# Designing a minibinder for ribosome-binding factor A

The target is ribosome-binding factor A from Bacillota.

Target sequence: MPSYRVNRISEDVKKELVDVMRRLKDPRIKQGLISIVKVDVTSDLSYATVYVSSLEGKDSAAEAVEGFRSAAGLIRREITHRLKLRRAPEFRFVADDSIEHSTHIFKMLDDLHESHPGGNSQPE

Starting binder: SKAEEDAALWRRLRSIAIDVLRINFGYTEDEVKRMIRENGGDKNAPSRKRAMLKLIREARAAQ

In silico complex, binder last:
């Protein structure tokens, strides 16, 4: 079981990472409707694996991963600085294949306005 | 259970909405809060859900 300290570091990394990514201009990132599913940091802090998903699907997530890989040095420096880490972890970016969850979310988005534009029948 | 699955899906949707608005559209955290409020999302949990879903849908359409 991972310790609460490692979980806190992973959450801190994710929080700062989103802000760093917000500033990147790479069109593979900006066009992808990107979400970071989670960040797993190893207990010795050597590696941080970033799971990248996209509302546009796995191909778009893979394009964003390539954009993040090209910016990996910048990302590593920014995260190290912001969190005052002694040793910067090596960042690994992988496209997340939780497409099933993304598809379900798309259904939720599509169903809200077409079925009940007046909203009198709210289900749930 | 269904209720737990629905709650998990909503938490995922909220996280996705915030990430998309911040990563892809460059908004700060404070700006996202204001956008949710401007779309009626500050009254209660259901209104916040509708505001966030609306913002995600608009972001998809703007692509």

Every structure and every verdict on binding here comes from prediction, not measurement.

## Helix 3 and the end of helix 1

Binder residues S47 and R50, in helix 3, make no lasting contact with the target. What does S47→D + R50→K do?

Result: Predicted affinity is higher, and this becomes the template, the best design so far and the base for further mutations. Neither new residue holds a contact, and binder N24 loses a hydrogen bond to target K30, so the contacts leave the gain unexplained.

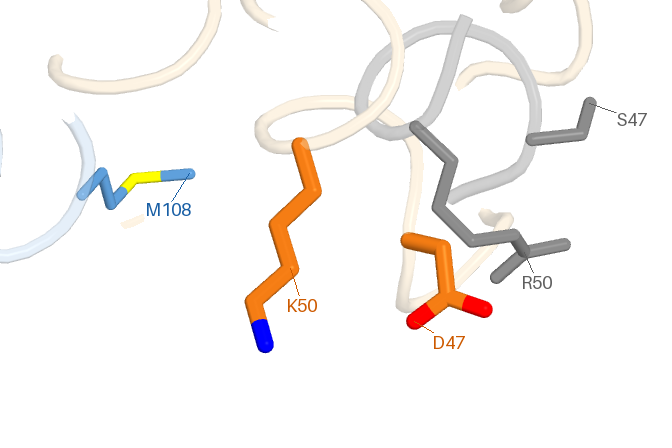
S47→D + R50→K with target M108, showing old side chains in gray, new ones in orange and target residues in blue. Dashes in these pictures mark polar contacts in a single prediction; a bond that most other predictions lack is treated as absent in the text.

Binder K50 is free of the target, while R60 rests on target L33 and forms a salt bridge with target E56. Does exchanging the positive side chains, K50→R + R60→K, matter?

Result: Predicted affinity is about the same, so the template stays. R50 reaches target M108 and D111, while K60 keeps the salt bridge but leaves target L33. Gain and loss may cancel.

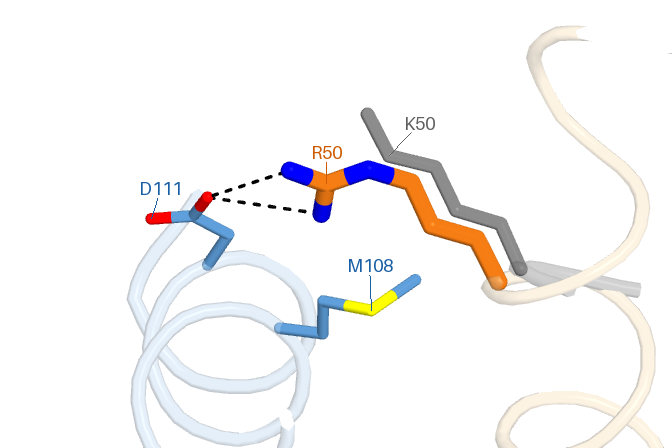
K50→R beside target M108 and D111.

Also in helix 3, A45 has no steady partner and L53 only grazes target L109. How does A45→V + L53→K fare?

Result: The design has lower predicted affinity. Yet K53 meets target L109 and H113 and pairs with target D110. V45 makes no steady contact, and valine's weaker preference for helices may be a cost.

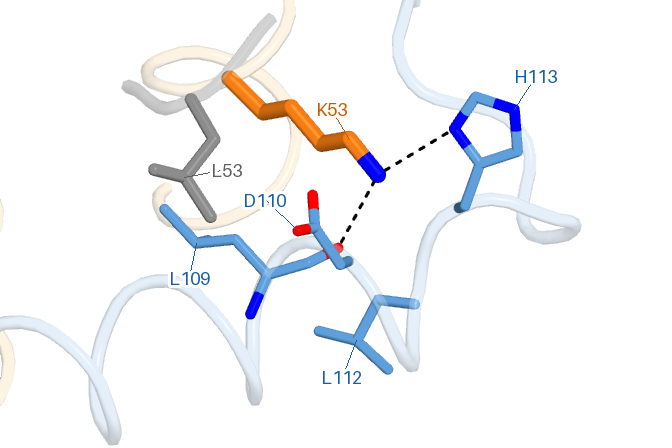
L53→K with target L109, D110, L112 and H113, the old binder overlaid on the new pose.

In helix 1, binder R22 lies against target V18 and forms a salt bridge with target D19. What if the same lysine is tried in R22→M + L53→K?

Result: Predicted affinity hardly moves. M22 touches target V18, D19 and R22, and K53 pairs with target D111. These contacts may offset the lost salt bridge and a lost hydrogen bond from binder G26.

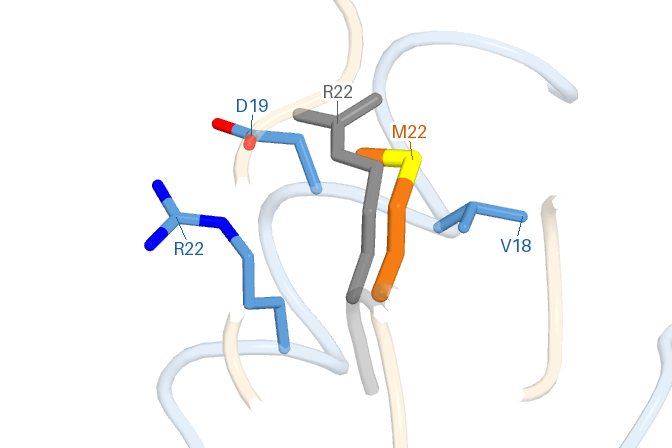
R22→M with target V18, D19 and R22.

Binder N24 hydrogen-bonds to the backbone of target I29, G32 and I34, and binder R22 still has its salt bridge. What happens with rings at both positions, R22→H + N24→W?

Result: Predicted affinity is far lower, and the pose shifts. H22 loses touch with the target. W24 lies against target M21, R22, I29 and K30 but keeps only the hydrogen bond to target I34. A bulky ring probably cannot replace an amide that both donates and accepts hydrogen bonds.

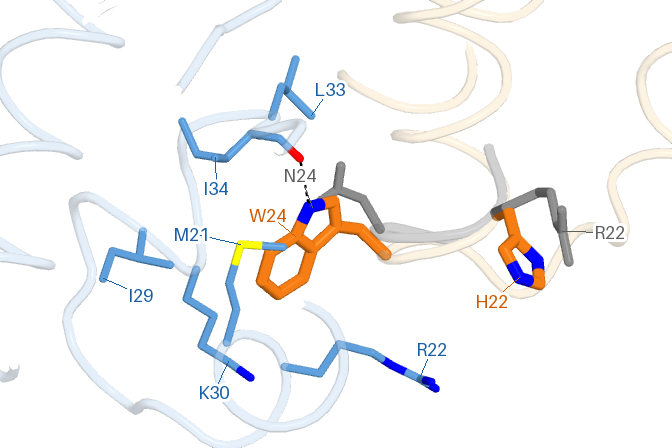
R22→H + N24→W with target M21, R22, I29, K30 and I34, the old binder overlaid on the new pose.

## Around position 49

Binder K49 leans on target M108, while P46 and R48 have no steady partners. What follows from P46→A + R48→M + K49→L?

Result: Higher predicted affinity makes this the new template. L49 nestles against target M108, L109 and L112, A46 brushes target M108, and M48 stays free. Leucine plausibly suits this nonpolar patch, and removing proline may steady the helix, but their shares cannot be separated.

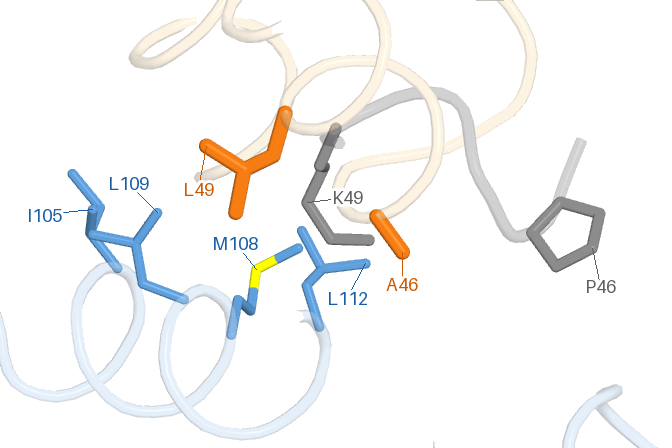
P46→A + K49→L with target I105, M108, L109 and L112, the old binder overlaid on the new pose.

With L49 on that patch, K50 touches target L112 and M48 remains off the interface. What does restoring the starting residues, M48→R + L49→K + K50→R, do?

Result: This design comes out far lower in predicted affinity. None of the three keeps a steady contact. A46 is still present, so it appears insufficient alone, and the lost nonpolar packing is a likely cause.

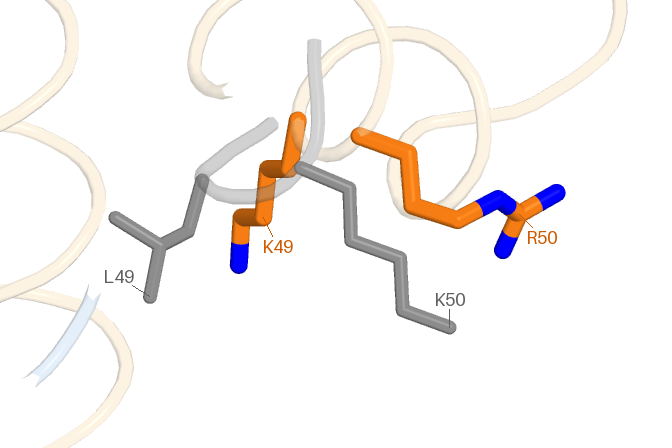
L49→K + K50→R, the old binder overlaid on the new pose.

Binder loop residue T28 skims target R22, and L49 covers target M108, L109 and L112. How do two aromatic side chains, T28→F + L49→F, compare?

Result: Predicted affinity is far lower, and no reliable pose emerges. Either ring might be too bulky, but there are no trustworthy contacts to show it.

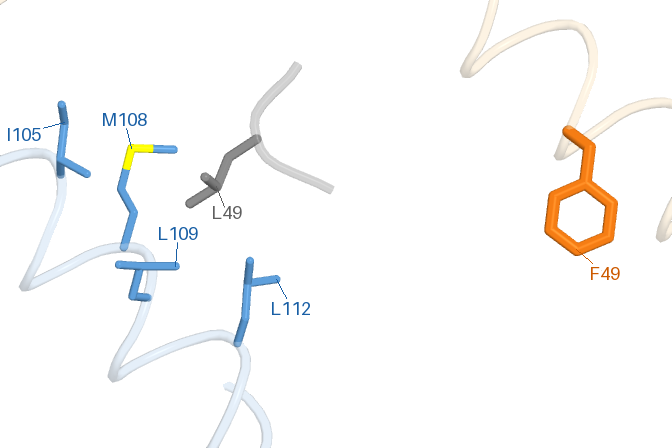
L49→F placed on the template's pose, with target I105, M108, L109 and L112.

## The face of helix 1

Binder V20 and N24 both touch target L33 and hydrogen-bond to the target's backbone, V20 through its own main chain. What comes of V20→L + N24→M?

Result: Predicted affinity is lower. Both new residues touch target L33, and L20 reaches target L55 as binder I16 loses it. Methionine cannot reproduce the asparagine's hydrogen bonds, which probably contributes.

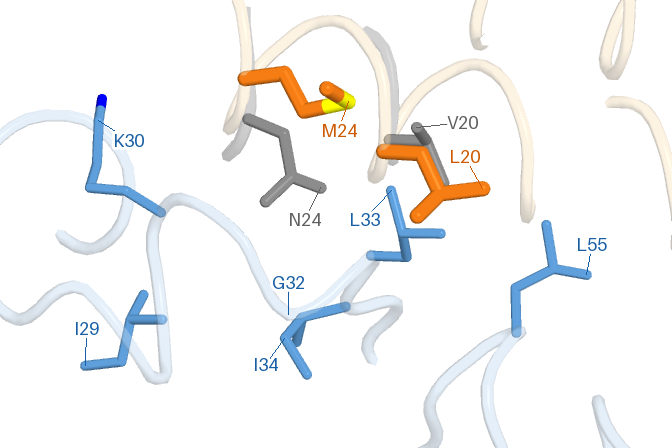
V20→L + N24→M with target I29, G32, L33, I34 and L55.

Binder I16 sits against target S35, L55 and I99, while Y27, in the loop, just reaches target R22. What is the effect of I16→K + Y27→I?

Result: The binder cannot be placed with confidence, and predicted affinity is far lower. A charge in the largely nonpolar site at 16 is a plausible cause, though the loop mutation may also matter.

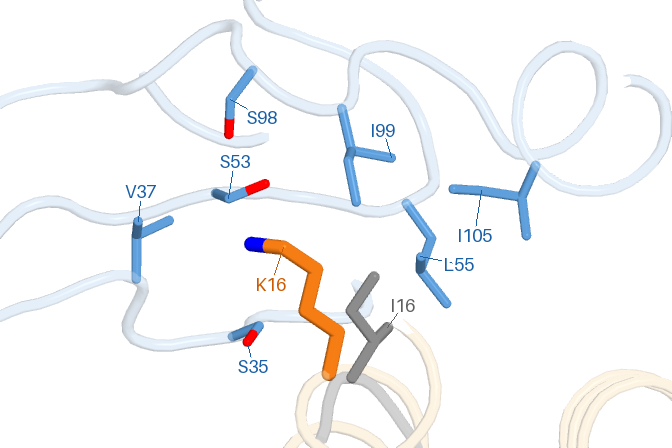
I16→K among target S35, V37, L55, I99 and I105.

Binder R12 hydrogen-bonds to target S98, and binder R22 contacts target V18 and D19. What if both lose their charge through R12→F + R22→M?

Result: Predicted affinity is far higher, and both mutations enter the template. F12 rests on target S102, and M22 spreads over target V18, D19 and R22. Nonpolar side chains may be cheaper to bury here than arginines. R22→M made little difference alongside L53→K, which hints at a role for F12 without isolating it.

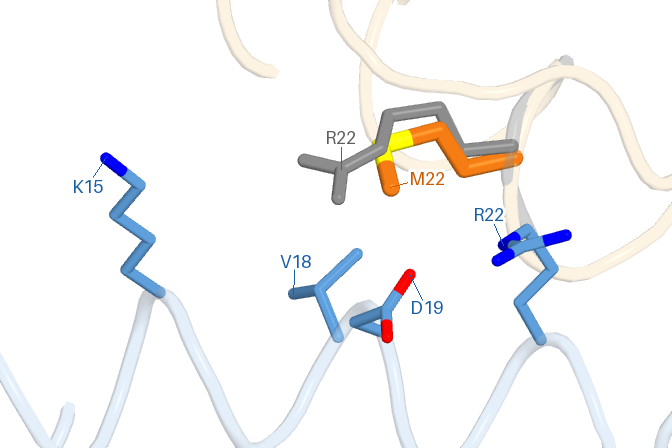
R22→M with target K15, V18, D19 and R22.

Binder V20, N24 and R60 all touch target L33, with N24 bonded to the nearby backbone and R60 paired with target E56. Where does V20→K + N24→L + R60→L lead?

Result: It leads to far lower predicted affinity and no dependable pose. The leucines cannot make those polar interactions, and lysine brings charge to a nonpolar contact, so any of the three could be responsible.

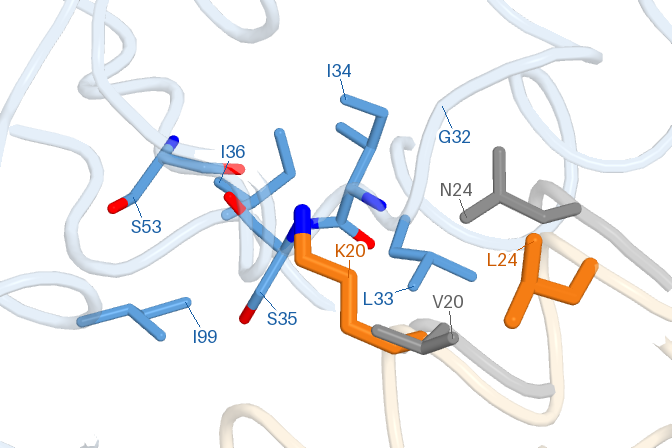
V20→K + N24→L placed on the template's pose, with target G32 through I36.

Binder I23 fits against target V18, M21 and I34, while E29, in helix 2, grazes target K15. How does I23→L + E29→Y turn out?

Result: Predicted affinity ends up far lower. L23 adds target R22 and I36 and Y29 leans on target K15, but binder V20 and N24 lose packing against target I34, as does R60 against target L33. Leucine's different branching may unsettle its neighbours, though the contacts explain so large a drop poorly.

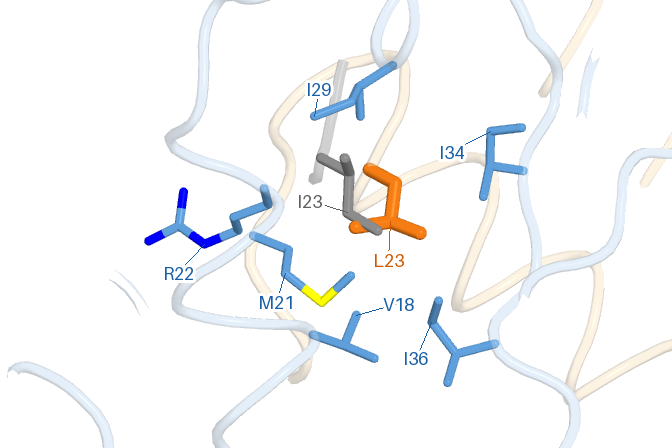
I23→L among target V18, M21, R22, I34 and I36.

Binder M22 covers target V18, D19 and R22, N24 holds its backbone bonds, and L49 now touches target F106. What about M22→D + N24→Q + L49→F?

Result: The predicted affinity of this design is far lower. D22 forms a salt bridge with target R22, and F49 meets target I105, M108, L109 and L112. Q24 bonds instead to the backbone of target K30 and L33, suggesting that the longer amide misses the original fit, though the other mutations may share the cost.

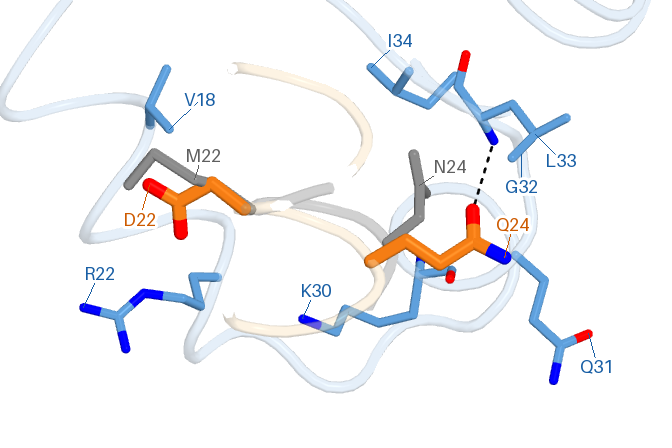
M22→D + N24→Q with target V18, R22 and K30 through I34.

## The rim and centre of the interface

The backbone of binder loop residue G26 hydrogen-bonds to target R22, A46 has no steady partner, and R60 contacts target L33 and E56. What does G26→E + A46→L + R60→I bring?

Result: The pose shifts, and predicted affinity is far lower. E26 gains salt bridges to target K25 and K30 but loses the backbone bond, L46 stays free, and I60 keeps only target L33. The loop may need glycine's flexibility, or the salt bridge at 60 may be missed.

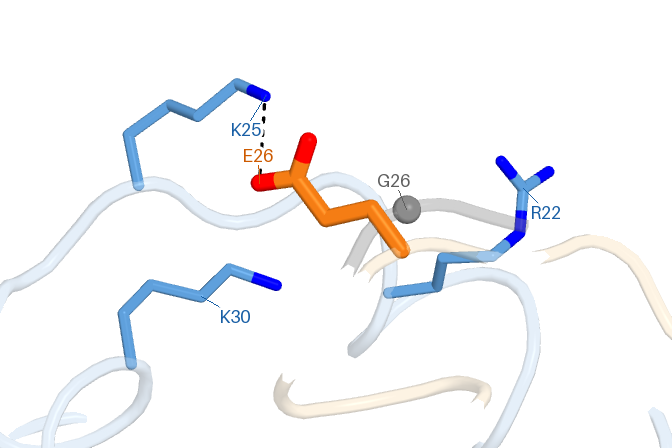
G26→E with target R22, K25 and K30.

Neither K50 nor L53 steadily touches the target in this template. Does K50→R + L53→K change anything?

Result: Predicted affinity is essentially unchanged. R50 stays free, while K53 touches target M108 and pairs with target D111. An exposed salt bridge probably adds little, since water competes for both charges.

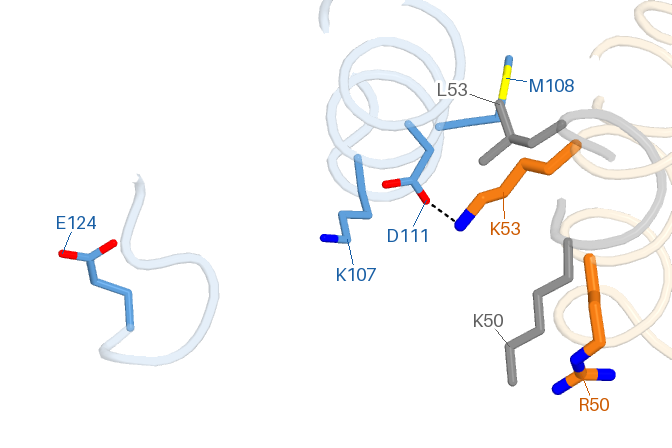
K50→R + L53→K with target K107, M108, D111 and E124.

In helix 1, S15 hydrogen-bonds to target K14, and in helix 2, E29 still skims target K15. How does S15→M + E29→Y compare?

Result: It is about level with the template in predicted affinity. M15 trades the hydrogen bond for contact with target V37, perhaps an even exchange, and Y29 has no steady partner. Tolerance of Y29 here points toward I23→L as the cause of the earlier drop.

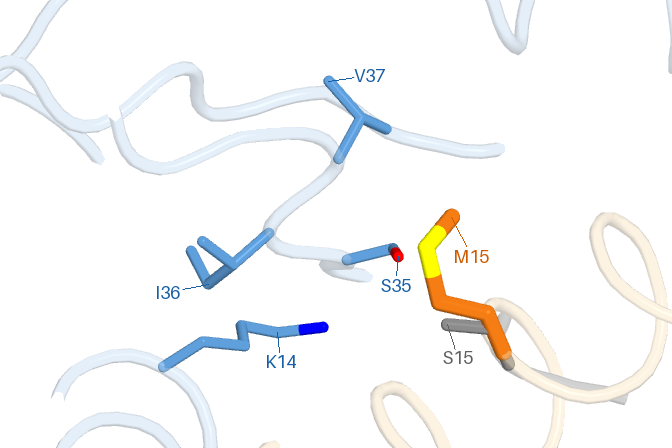
S15→M with target K14, S35, I36 and V37.

Binder D19 pairs with target K14 and hydrogen-bonds to target S35 and the backbone of target I36, while N24 bonds to target I29, G32 and I34. What happens with D19→T + N24→I?

Result: Predicted affinity is far lower, with no convincing pose. Threonine lacks the charge and isoleucine the amide, so two polar anchors are probably lost together.

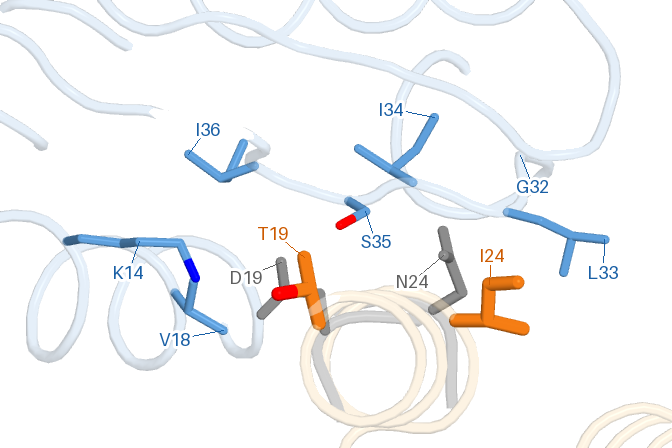
D19→T + N24→I placed on the template's pose, with target K14, V18 and G32 through I36.

## What the target wants

The best design is the template reached with R12→F + R22→M, which also carries P46→A + S47→D + R48→M + K49→L + R50→K. Its predicted affinity is far higher than the starting binder's, and its interface is modelled with confidence.

Final binder: SKAEEDAALWRFLRSIAIDVLMINFGYTEDEVKRMIRENGGDKNAADMLKAMLKLIREARAAQ

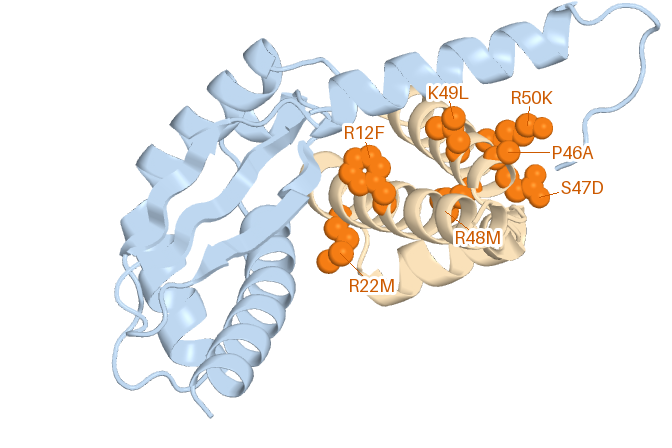
The final complex, with the target pale blue, the binder pale orange and side chains that differ from the start as orange spheres.

The predictions favor an interface carried by binder helix 1, with aspartate at 19 and asparagine at 24 bonding to the target's backbone between I29 and I36. Every design replacing N24 has lower predicted affinity, although each carries other mutations too. Around these anchors, the predictions favor nonpolar side chains: I16 against target L55 and I99, V20 against target L33 and I34, and I23 against target V18 and M21.

They also favor phenylalanine at 12 together with methionine at 22, and designs with glycine at 26, leucine at 49 and arginine at 60. They argue against lysine at 16, 20 or 49, phenylalanine at 49 and leucine at 23, though all were tested in combinations. Extra salt bridges at the rim are a poor bet, since no design that adds one at 26, 50 or 53 has higher predicted affinity.